The target was odorant-binding protein 5 from Crambidae.

Target sequence: MKLTLFPAFLLFTSILGLKDEHEENLKRWHMECFQETKVNPDLVLKLKMGNWQIKNKLLKEWILCVFNKYDLMSKEGVFKLDTAMSLVPSADRDMIEDYIDACLPKHIAEPLDIAWKYAKCYHVGAKDPINKNKRLHYMTLFY

Starting nanobody binder, numbered sequentially along the chain: EVQLVESGGGVVQPGGSLRLSCVASRIDLSLLAFAWYRQTPGNQRDWLATITASGRTNYADSVKGRFTVSRDNAKNTVYLQMNSLRPEDTALYYCRDEILGYWGQGTLVTVSS

Structure prediction before any mutation:
């Protein structure tokens, strides 16, 4: 009787561990950044639906906030390449690093503008539709 | 864990009405946008209506004028009022959080004589 309960309990915890912890973290960071920045959530919905033509300071603050929670970008707008590459399997690292390098602004110092321009480029830049799904699988703002 | 739970489905005659509810738990509904979808066997889920965090609504042409989406943030609930129901409205109805992407498990609506 005691031994049958022990294996069943371990099996249940193993099944629950299949959940994608990073996706749940991203959803939590979204809510924390809504509360911290006070951005209108409908503007974030527009980004998720593909509308990146909105210009709004609080939306840029929300993006930088999420990147900071992600540990992908400092509050000063400094991209953290080591963190990014840790999220990407070795087979895809060269492709993803090329997209990151292409999307990071070279001559902009303002953190909000760095975060906005990088995020827009990374999410909208569909230069290669075959690799777009791989790119958006890693380090996307939206799941 | 965040959950969306639909209720209010059932069997109704053509021309009848139903009100569906979607209750959100462990999440502040006031920060989210919601949509209703429906699905018949063998088909993709069809979008019906959306209500944004600010309360703006949009409807698919197939339900415009018959269905009304609303929200009650104090009850953490989104509603779908369905009027003038037709047999082709028979489907499994889902609510979805359009910002974070959570789905409910659905509630069945059957419209038959």
């Amino acid at each position: 009787m005691k031994l049958t309960l022990f294996p069943a309990f371990l099996l249940f915890t193993s099944i629950l561990g299949l959940k994608d912890e990073h996706e749940e973290n991203l959803k939590r960071w979204h809510m924390e950044c809504f509360q911290e920045t006070k951005v209108n959530p409908d503007l974030v919905l527009k980004l998720k639906m593909g509308n990146w033509q909105i210009k709004n300071k609080l939306l840029k603050e929300w993006i930088l906030c999420v990147f900071n929670k992600y540990d992908l970008m400092s509050k000063e707008g400094v991209f953290k390449l080591d963190t990014a590459m840790s999220l990407v399997p070795s087979a895809d690292r060269d492709m993803i690093e090329d997209y990151i390098d292409a999307c990071l602004p070279k001559h902009i110092a303002e953190p909000l503008d760095i975060a906005w321009k990088y995020a827009k480029c990374y999410h909208v830049g569909a230069k290669d539709p075959i690799n777009k799904n791989k790119r958006l699988h890693y380090m996307t703002l939206f799941y | 864990e965040v959950q969306l739970v639909e209720s209010g489905g059932g069997v109704v005659q053509p021309g009848g009405s139903l009100r569906l509810s979607c209750v959100a738990s462990r999440i502040d509904l006031s920060l989210l946008a919601f949509a209703w979808y429906r699905q018949t066997p063998g088909n993709q889920r069809d979008w019906l209506a959306t209500i944004t965090a600010s309360g703006r609504t949009n409807y698919a042409d197939s339900v415009k004028g018959r269905f009304t989406v609303s929200r009650d943030n104090a009850k953490n609930t989104v509603y779908l009022q369905m009027n003038s129901l037709r047999p082709e409205d028979t489907a499994l109805y889902y609510c979805r959080d359009e910002i974070l992407g959570y789905w409910g498990q659905g509630t069945l609506v059957t419209v038959s004589s």

All structures and outcomes described here were computed, not measured in experiments.

## Variant 1: Thr52→Leu, Ala53→Val

In the binder's CDR2, Thr52 hydrogen-bonded to target Asp42, while Ala53 touched target Pro41 and made a backbone hydrogen bond with Asp42. With both mutations, computed binding went up over the start, making this the running best. Leu52 gave up threonine's hydrogen bond, but both new side chains rested against Asp42, and binder Glu98 gained contact with target Leu45. Added packing probably outweighed the lost bond, though neither mutation was tested alone.

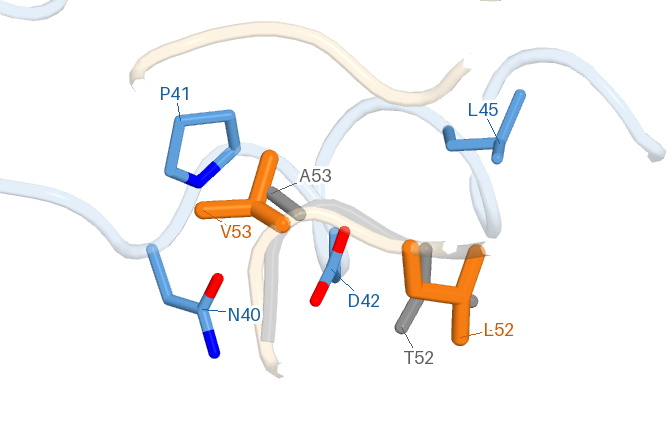
Thr52→Leu and Ala53→Val, with old side chains gray, new ones orange, and target Asn40, Pro41, Asp42 and Leu45 blue. The close-ups each come from a single predicted structure, whose polar contacts are dashed; the description keeps to bonds found in a majority of the models.

## Variant 2: Gly101→Glu

Gly101, in the binder's CDR3, only grazed target Lys48. The mutation was computed to be favorable and was carried forward. Glu101 formed a salt bridge with Lys48 and lay against target Tyr143. Binder Arg96 no longer sat near the like-charged Lys48, while binder Ile99 lost contact with target Leu45. Better charge pairing likely explained the gain.

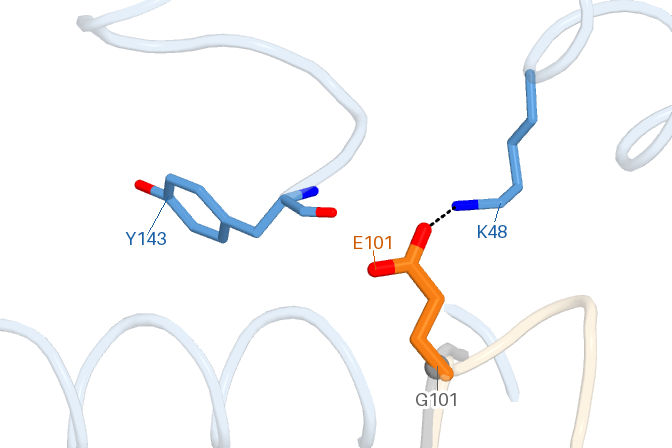
Gly101→Glu beside target Lys48 and Tyr143.

## Variant 3: Ile27→Leu, Ile99→Thr

Binder Ile27, in CDR1, brushed target Met31, and Ile99 sat against target Phe34 and Pro41. The variant was predicted to bind far more weakly than the running best. Leu27 made no lasting contact, Thr99 kept Phe34 but lost Pro41, and binder Ser54 lost a hydrogen bond to target Asp42. A smaller, polar threonine may have suited this hydrophobic patch poorly.

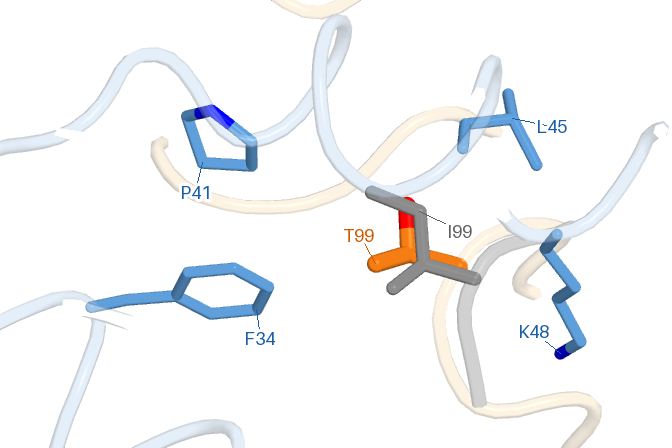
Ile99→Thr among target Phe34, Pro41, Leu45 and Lys48.

## Variant 4: Ile99→Leu, Tyr102→His

Besides its packing, binder Ile99 made a backbone hydrogen bond with target Lys48. Binder Tyr102 hydrogen-bonded to target Glu24 and leaned on Lys27. The modelled interaction got weaker, and the pair was dropped. Leu99 traded target Pro41 for Val44, Leu45 and Lys48, and His102 still met Lys27, but both hydrogen bonds vanished. Wider packing apparently did not compensate.

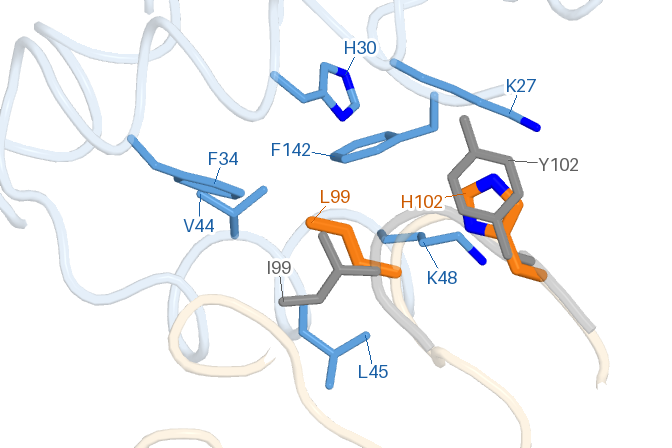
Ile99→Leu and Tyr102→His with target Lys27, Phe34, Val44, Leu45 and Lys48.

## Variant 5: Leu32→Asn

Binder Leu32, in CDR1, made only marginal contact with target Met31. Computed binding went down sharply, and no reliable binding arrangement emerged. So light a contact did not explain the loss; the leucine may have supported the loop's shape.

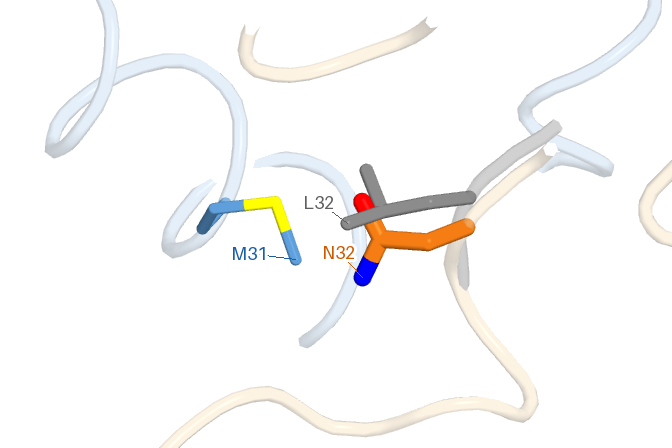
Leu32→Asn near target Met31.

## Variant 6: Val53→Pro, Leu100→Pro

Binder Val53 touched target Pro41 and Asp42, while binder Leu100 lay along a target helix at Lys27, His30 and Met31. Their backbone hydrogen bonds went to Asp42 and Lys27, respectively. The pair was computed to be highly unfavorable, leaving the binder's placement uncertain. Proline restricts the backbone and lacks an amide hydrogen, so either loop could have been disrupted.

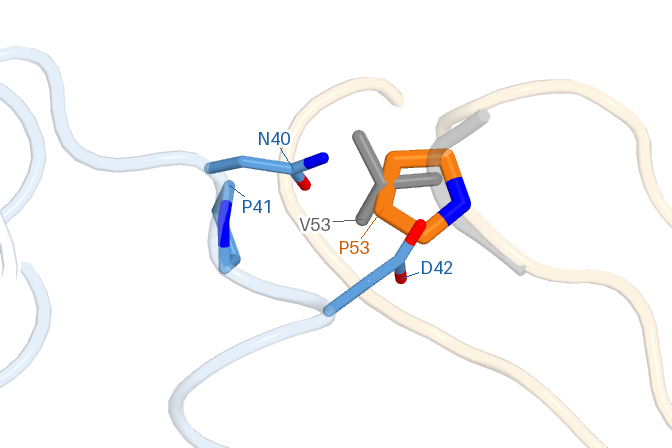
Val53→Pro, overlaid on the earlier design's pose, with target Asn40, Pro41 and Asp42.

## Variant 7: Leu100→Met

Here only binder Leu100, which contacted target Lys27, His30 and Met31, was changed. The modelled interaction became much weaker, with no dependable complex to inspect. Since methionine is also hydrophobic and similar in size, leucine's branched shape probably mattered.

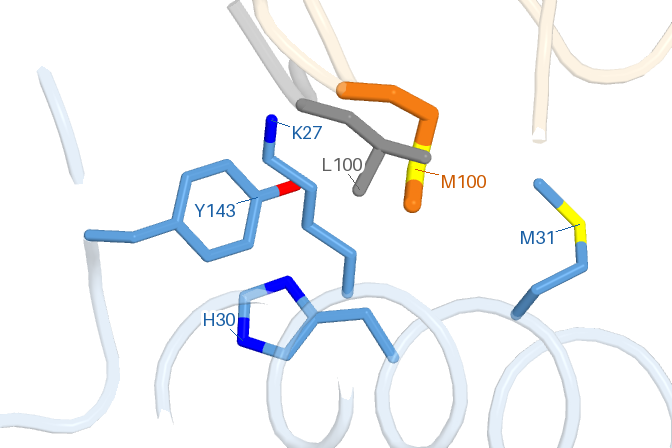
Leu100→Met with target Lys27, His30, Met31 and Tyr143.

## Variant 8: Leu31→Lys, Leu32→Gln, Leu52→Glu

Binder Leu31 spanned target Met31 and Pro41, Leu32 skimmed Met31, and Leu52 rested on target Asp42. Computed binding fell steeply, and the binder could not be placed reliably. Lysine on a hydrophobic patch and glutamate beside an aspartate were both plausible liabilities, as was another polar residue at position 32.

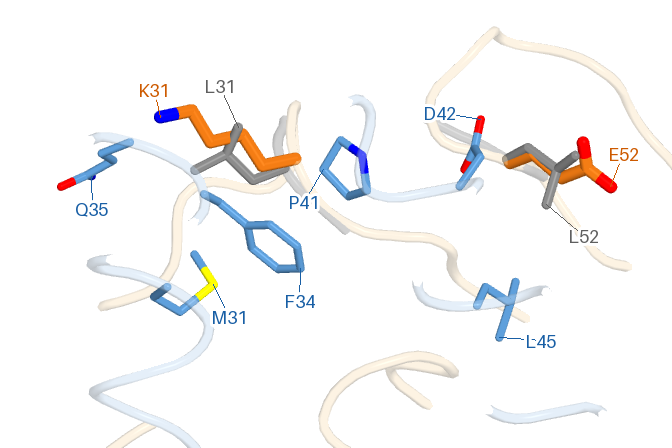
Leu31→Lys and Leu52→Glu, overlaid on the earlier design's pose, near target Met31, Pro41 and Asp42.

## Variant 9: Ala33→Gly, Leu100→Phe

Binder Ala33, in CDR1, lightly touched target Asp42 and Leu45, while Leu100 met target Lys27, His30 and Met31. This variant was predicted to bind much more weakly, and its contacts were unresolved. The ring may have fitted the helix poorly, or glycine may have loosened CDR1.

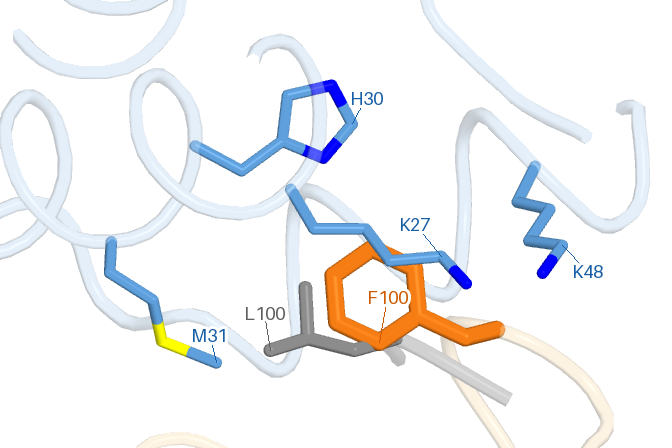
Leu100→Phe with target Lys27, His30, Met31 and Lys48.

## Variant 10: Ala33→Gly, Val53→Ala, Glu98→Met

Binder Ala33 grazed target Asp42 and Leu45, Val53 covered target Pro41 and Asp42, and Glu98 lightly contacted target Leu45 and Lys48. Together the mutations were computed to be strongly unfavorable. No trustworthy arrangement remained to show why, though reduced packing and the removal of a negative charge near Lys48 were possible causes.

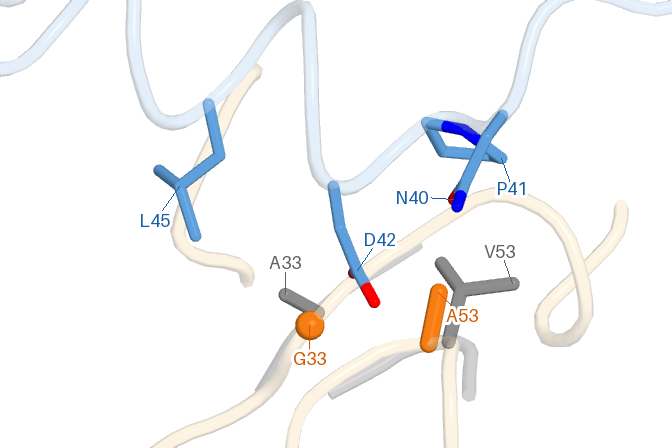
Val53→Ala and Ala33→Gly near target Pro41, Asp42 and Leu45.

## Variant 11: Asp28→Arg, Leu100→Phe, Tyr102→Phe

Binder Asp28, in CDR1, scarcely reached target Met31. Binder Leu100 and Tyr102 both touched target Lys27, and the tyrosine hydrogen-bonded to target Glu24. The modelled interaction weakened greatly, without a clear binding geometry. Phenylalanine at 102 lacked the hydroxyl for that bond, but either other mutation could also have been responsible.

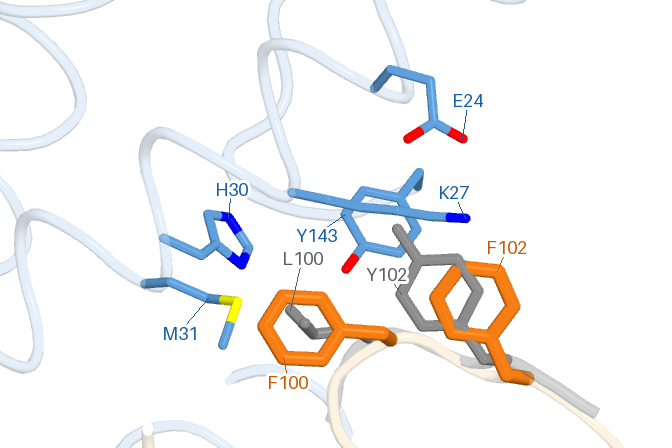
Leu100→Phe and Tyr102→Phe with target Glu24, Lys27, His30 and Met31.

## Variant 12: Asp28→Asn, Leu29→Phe, Arg56→Gly

Binder Asp28 brushed target Met31, whereas Leu29 in CDR1 and Arg56 in CDR2 had no persistent target contact. The variant was predicted to bind more tightly and became the running best. Asn28 settled against Met31, Phe29 and Gly56 still made no steady contact, and binder Leu100 lost target His30. A neutral amide may have suited methionine better than a charge did, although indirect effects of the other mutations could not be excluded.

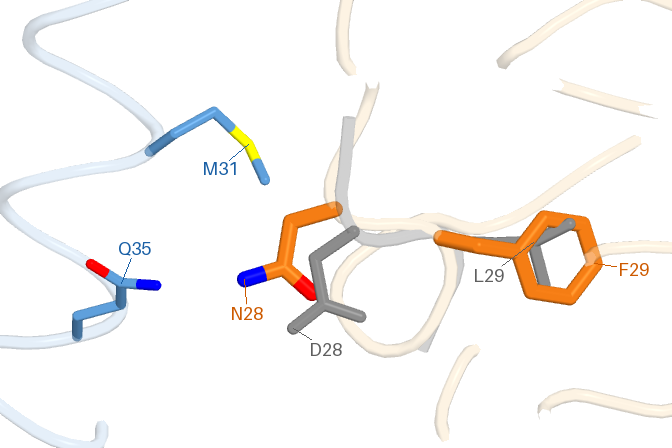
Asp28→Asn and Leu29→Phe with target Met31 and Gln35.

## Variant 13: Leu52→Ile, Ile99→Ala, Leu100→Phe

Binder Leu52 contacted target Asp42, Ile99 met target Phe34 and Pro41, and Leu100 met target Lys27 and Met31. Computed binding dropped far below the new running best, and the complex was poorly defined. Alanine probably removed useful packing, while phenylalanine at 100 again accompanied a large loss without being tested alone.

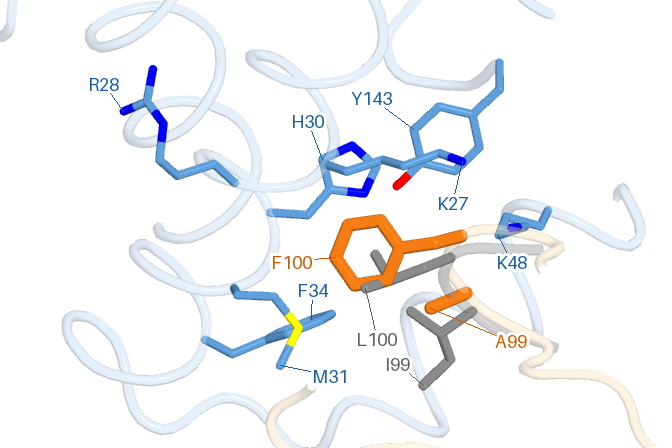
Leu100→Phe and Ile99→Ala, overlaid on the earlier design's pose, with target Lys27, Met31, Phe34 and Lys48.

## Variant 14: Leu31→Tyr, Val53→Ala

Binder Leu31 lay against target Met31 and Pro41, and Val53 against target Pro41 and Asp42. The combination was computed to be very unfavorable. Tyr31 added target Phe34 and Gln35 to its contacts, but Ala53 stopped packing against Asp42, and target Leu45 touched binder Ile99 instead of Glu98. These shifts did not clearly explain so large a loss.

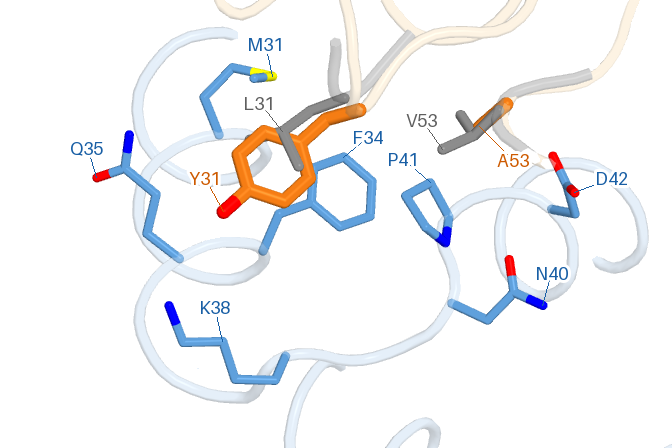
Leu31→Tyr and Val53→Ala among target Met31, Phe34, Gln35, Pro41 and Asp42.

## Variant 15: Leu52→Pro, Ser54→Lys

Both binder residues engaged target Asp42, Leu52 by packing and Ser54 through side-chain and backbone hydrogen bonds. Computed binding went down. Pro52 hardly reached the aspartate, and Lys54 kept only the backbone bond, forming no salt bridge despite its opposite charge. The looser hold on Asp42 seemingly outweighed a new backbone hydrogen bond between binder Ile99 and target Tyr143.

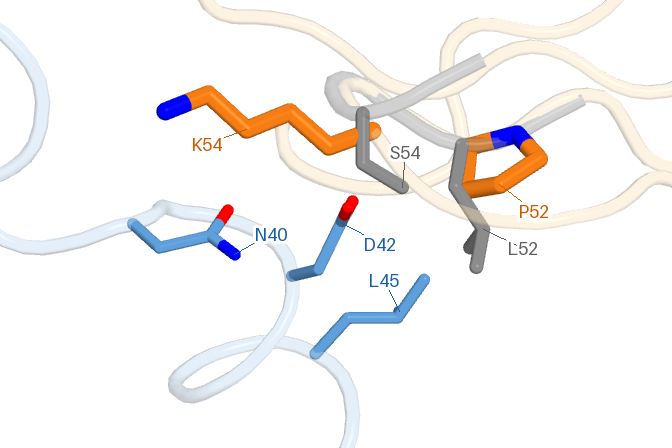
Ser54→Lys and Leu52→Pro beside target Asn40, Asp42 and Leu45.

## Variant 16: Leu100→Trp

Binder Leu100 touched target Lys27 and Met31, with a backbone hydrogen bond to Lys27. With tryptophan, the modelled interaction got far weaker. The ring reached target Leu26, Lys27, His30 and Tyr143, but the Met31 contact and backbone bond disappeared. Although binder Tyr102 gained hydrogen bonds, binder Leu31 and Leu32 lost packing and Glu98 lost its backbone bond to target Lys48. The bulky ring probably shifted the binder out of its fit.

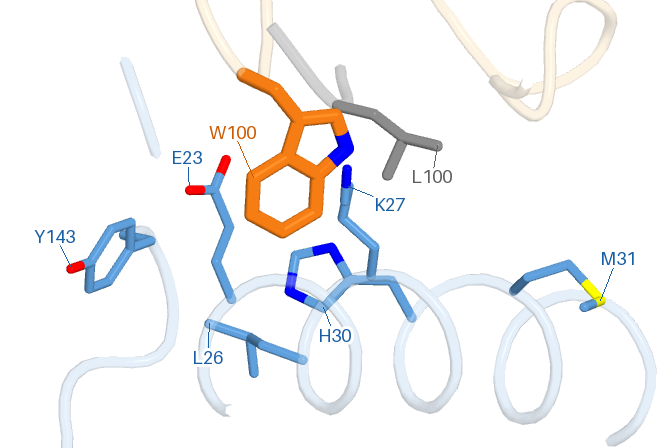
Leu100→Trp with target Leu26, Lys27, His30, Met31 and Tyr143.

## Variant 17: Ser54→Val, Glu101→Leu

Binder Ser54 hydrogen-bonded to target Asp42, and Glu101 paired with target Lys48 while touching Tyr143. The variant was predicted to bind far more weakly. Val54 retained just the backbone bond, Leu101 retained just Tyr143, and binder Glu98 lost its backbone bond to Lys48. Depriving two charged target residues of polar partners was the likely cost.

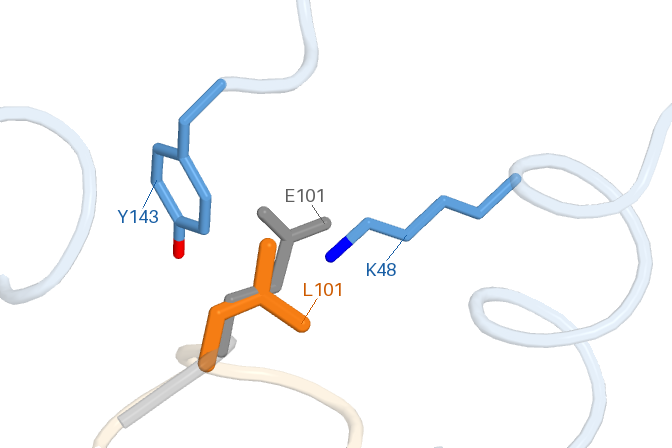
Glu101→Leu beside target Lys48 and Tyr143.

## The overall best and its lessons

Variant 12 was the overall best, predicted to bind far more tightly than the start, with moderate confidence in its modelled interface. It carried Asp28→Asn, Leu29→Phe, Thr52→Leu, Ala53→Val, Arg56→Gly and Gly101→Glu.

Final sequence: EVQLVESGGGVVQPGGSLRLSCVASRINFSLLAFAWYRQTPGNQRDWLATILVSGGTNYADSVKGRFTVSRDNAKNTVYLQMNSLRPEDTALYYCRDEILEYWGQGTLVTVSS

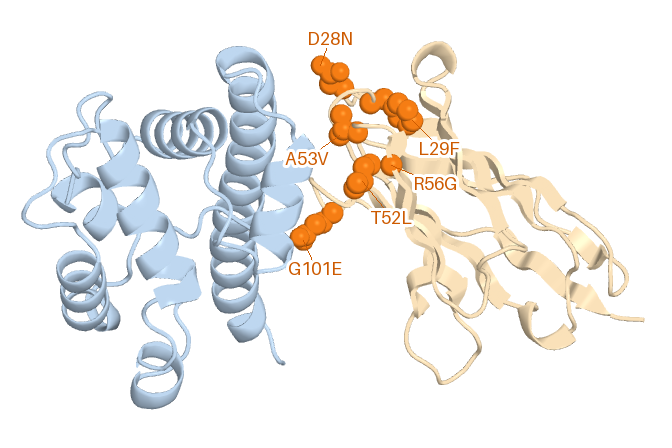
The whole final complex, with the target pale blue, the binder pale orange and side chains that differ from the start as orange spheres.

In the binder's CDR3, the predictions favored branched hydrophobic side chains: Ile99 against target Phe34 and Pro41, and especially Leu100 against target Lys27 and Met31. Beside them they favored glutamate at 101 for target Lys48, the only gain traced to a single mutation. Binder Glu98 and Tyr102, the latter bonded to target Glu24, were retained on evidence from combined mutations only.

With the same caveat, the predictions favored binder Leu52 and Val53 packed around target Asp42, Ser54 supplying a hydroxyl to it, and Leu31 and a neutral Asn28 against target Met31. Leucine at binder position 32 had support from a single mutation.

The predictions argued against methionine or aromatic rings at 100, polar replacements at 31, 32 or 99, proline at the loop positions tested, and removing the polar partners of target Asp42 and Lys48. They favored close fit and matched charge over simply reaching more of the target.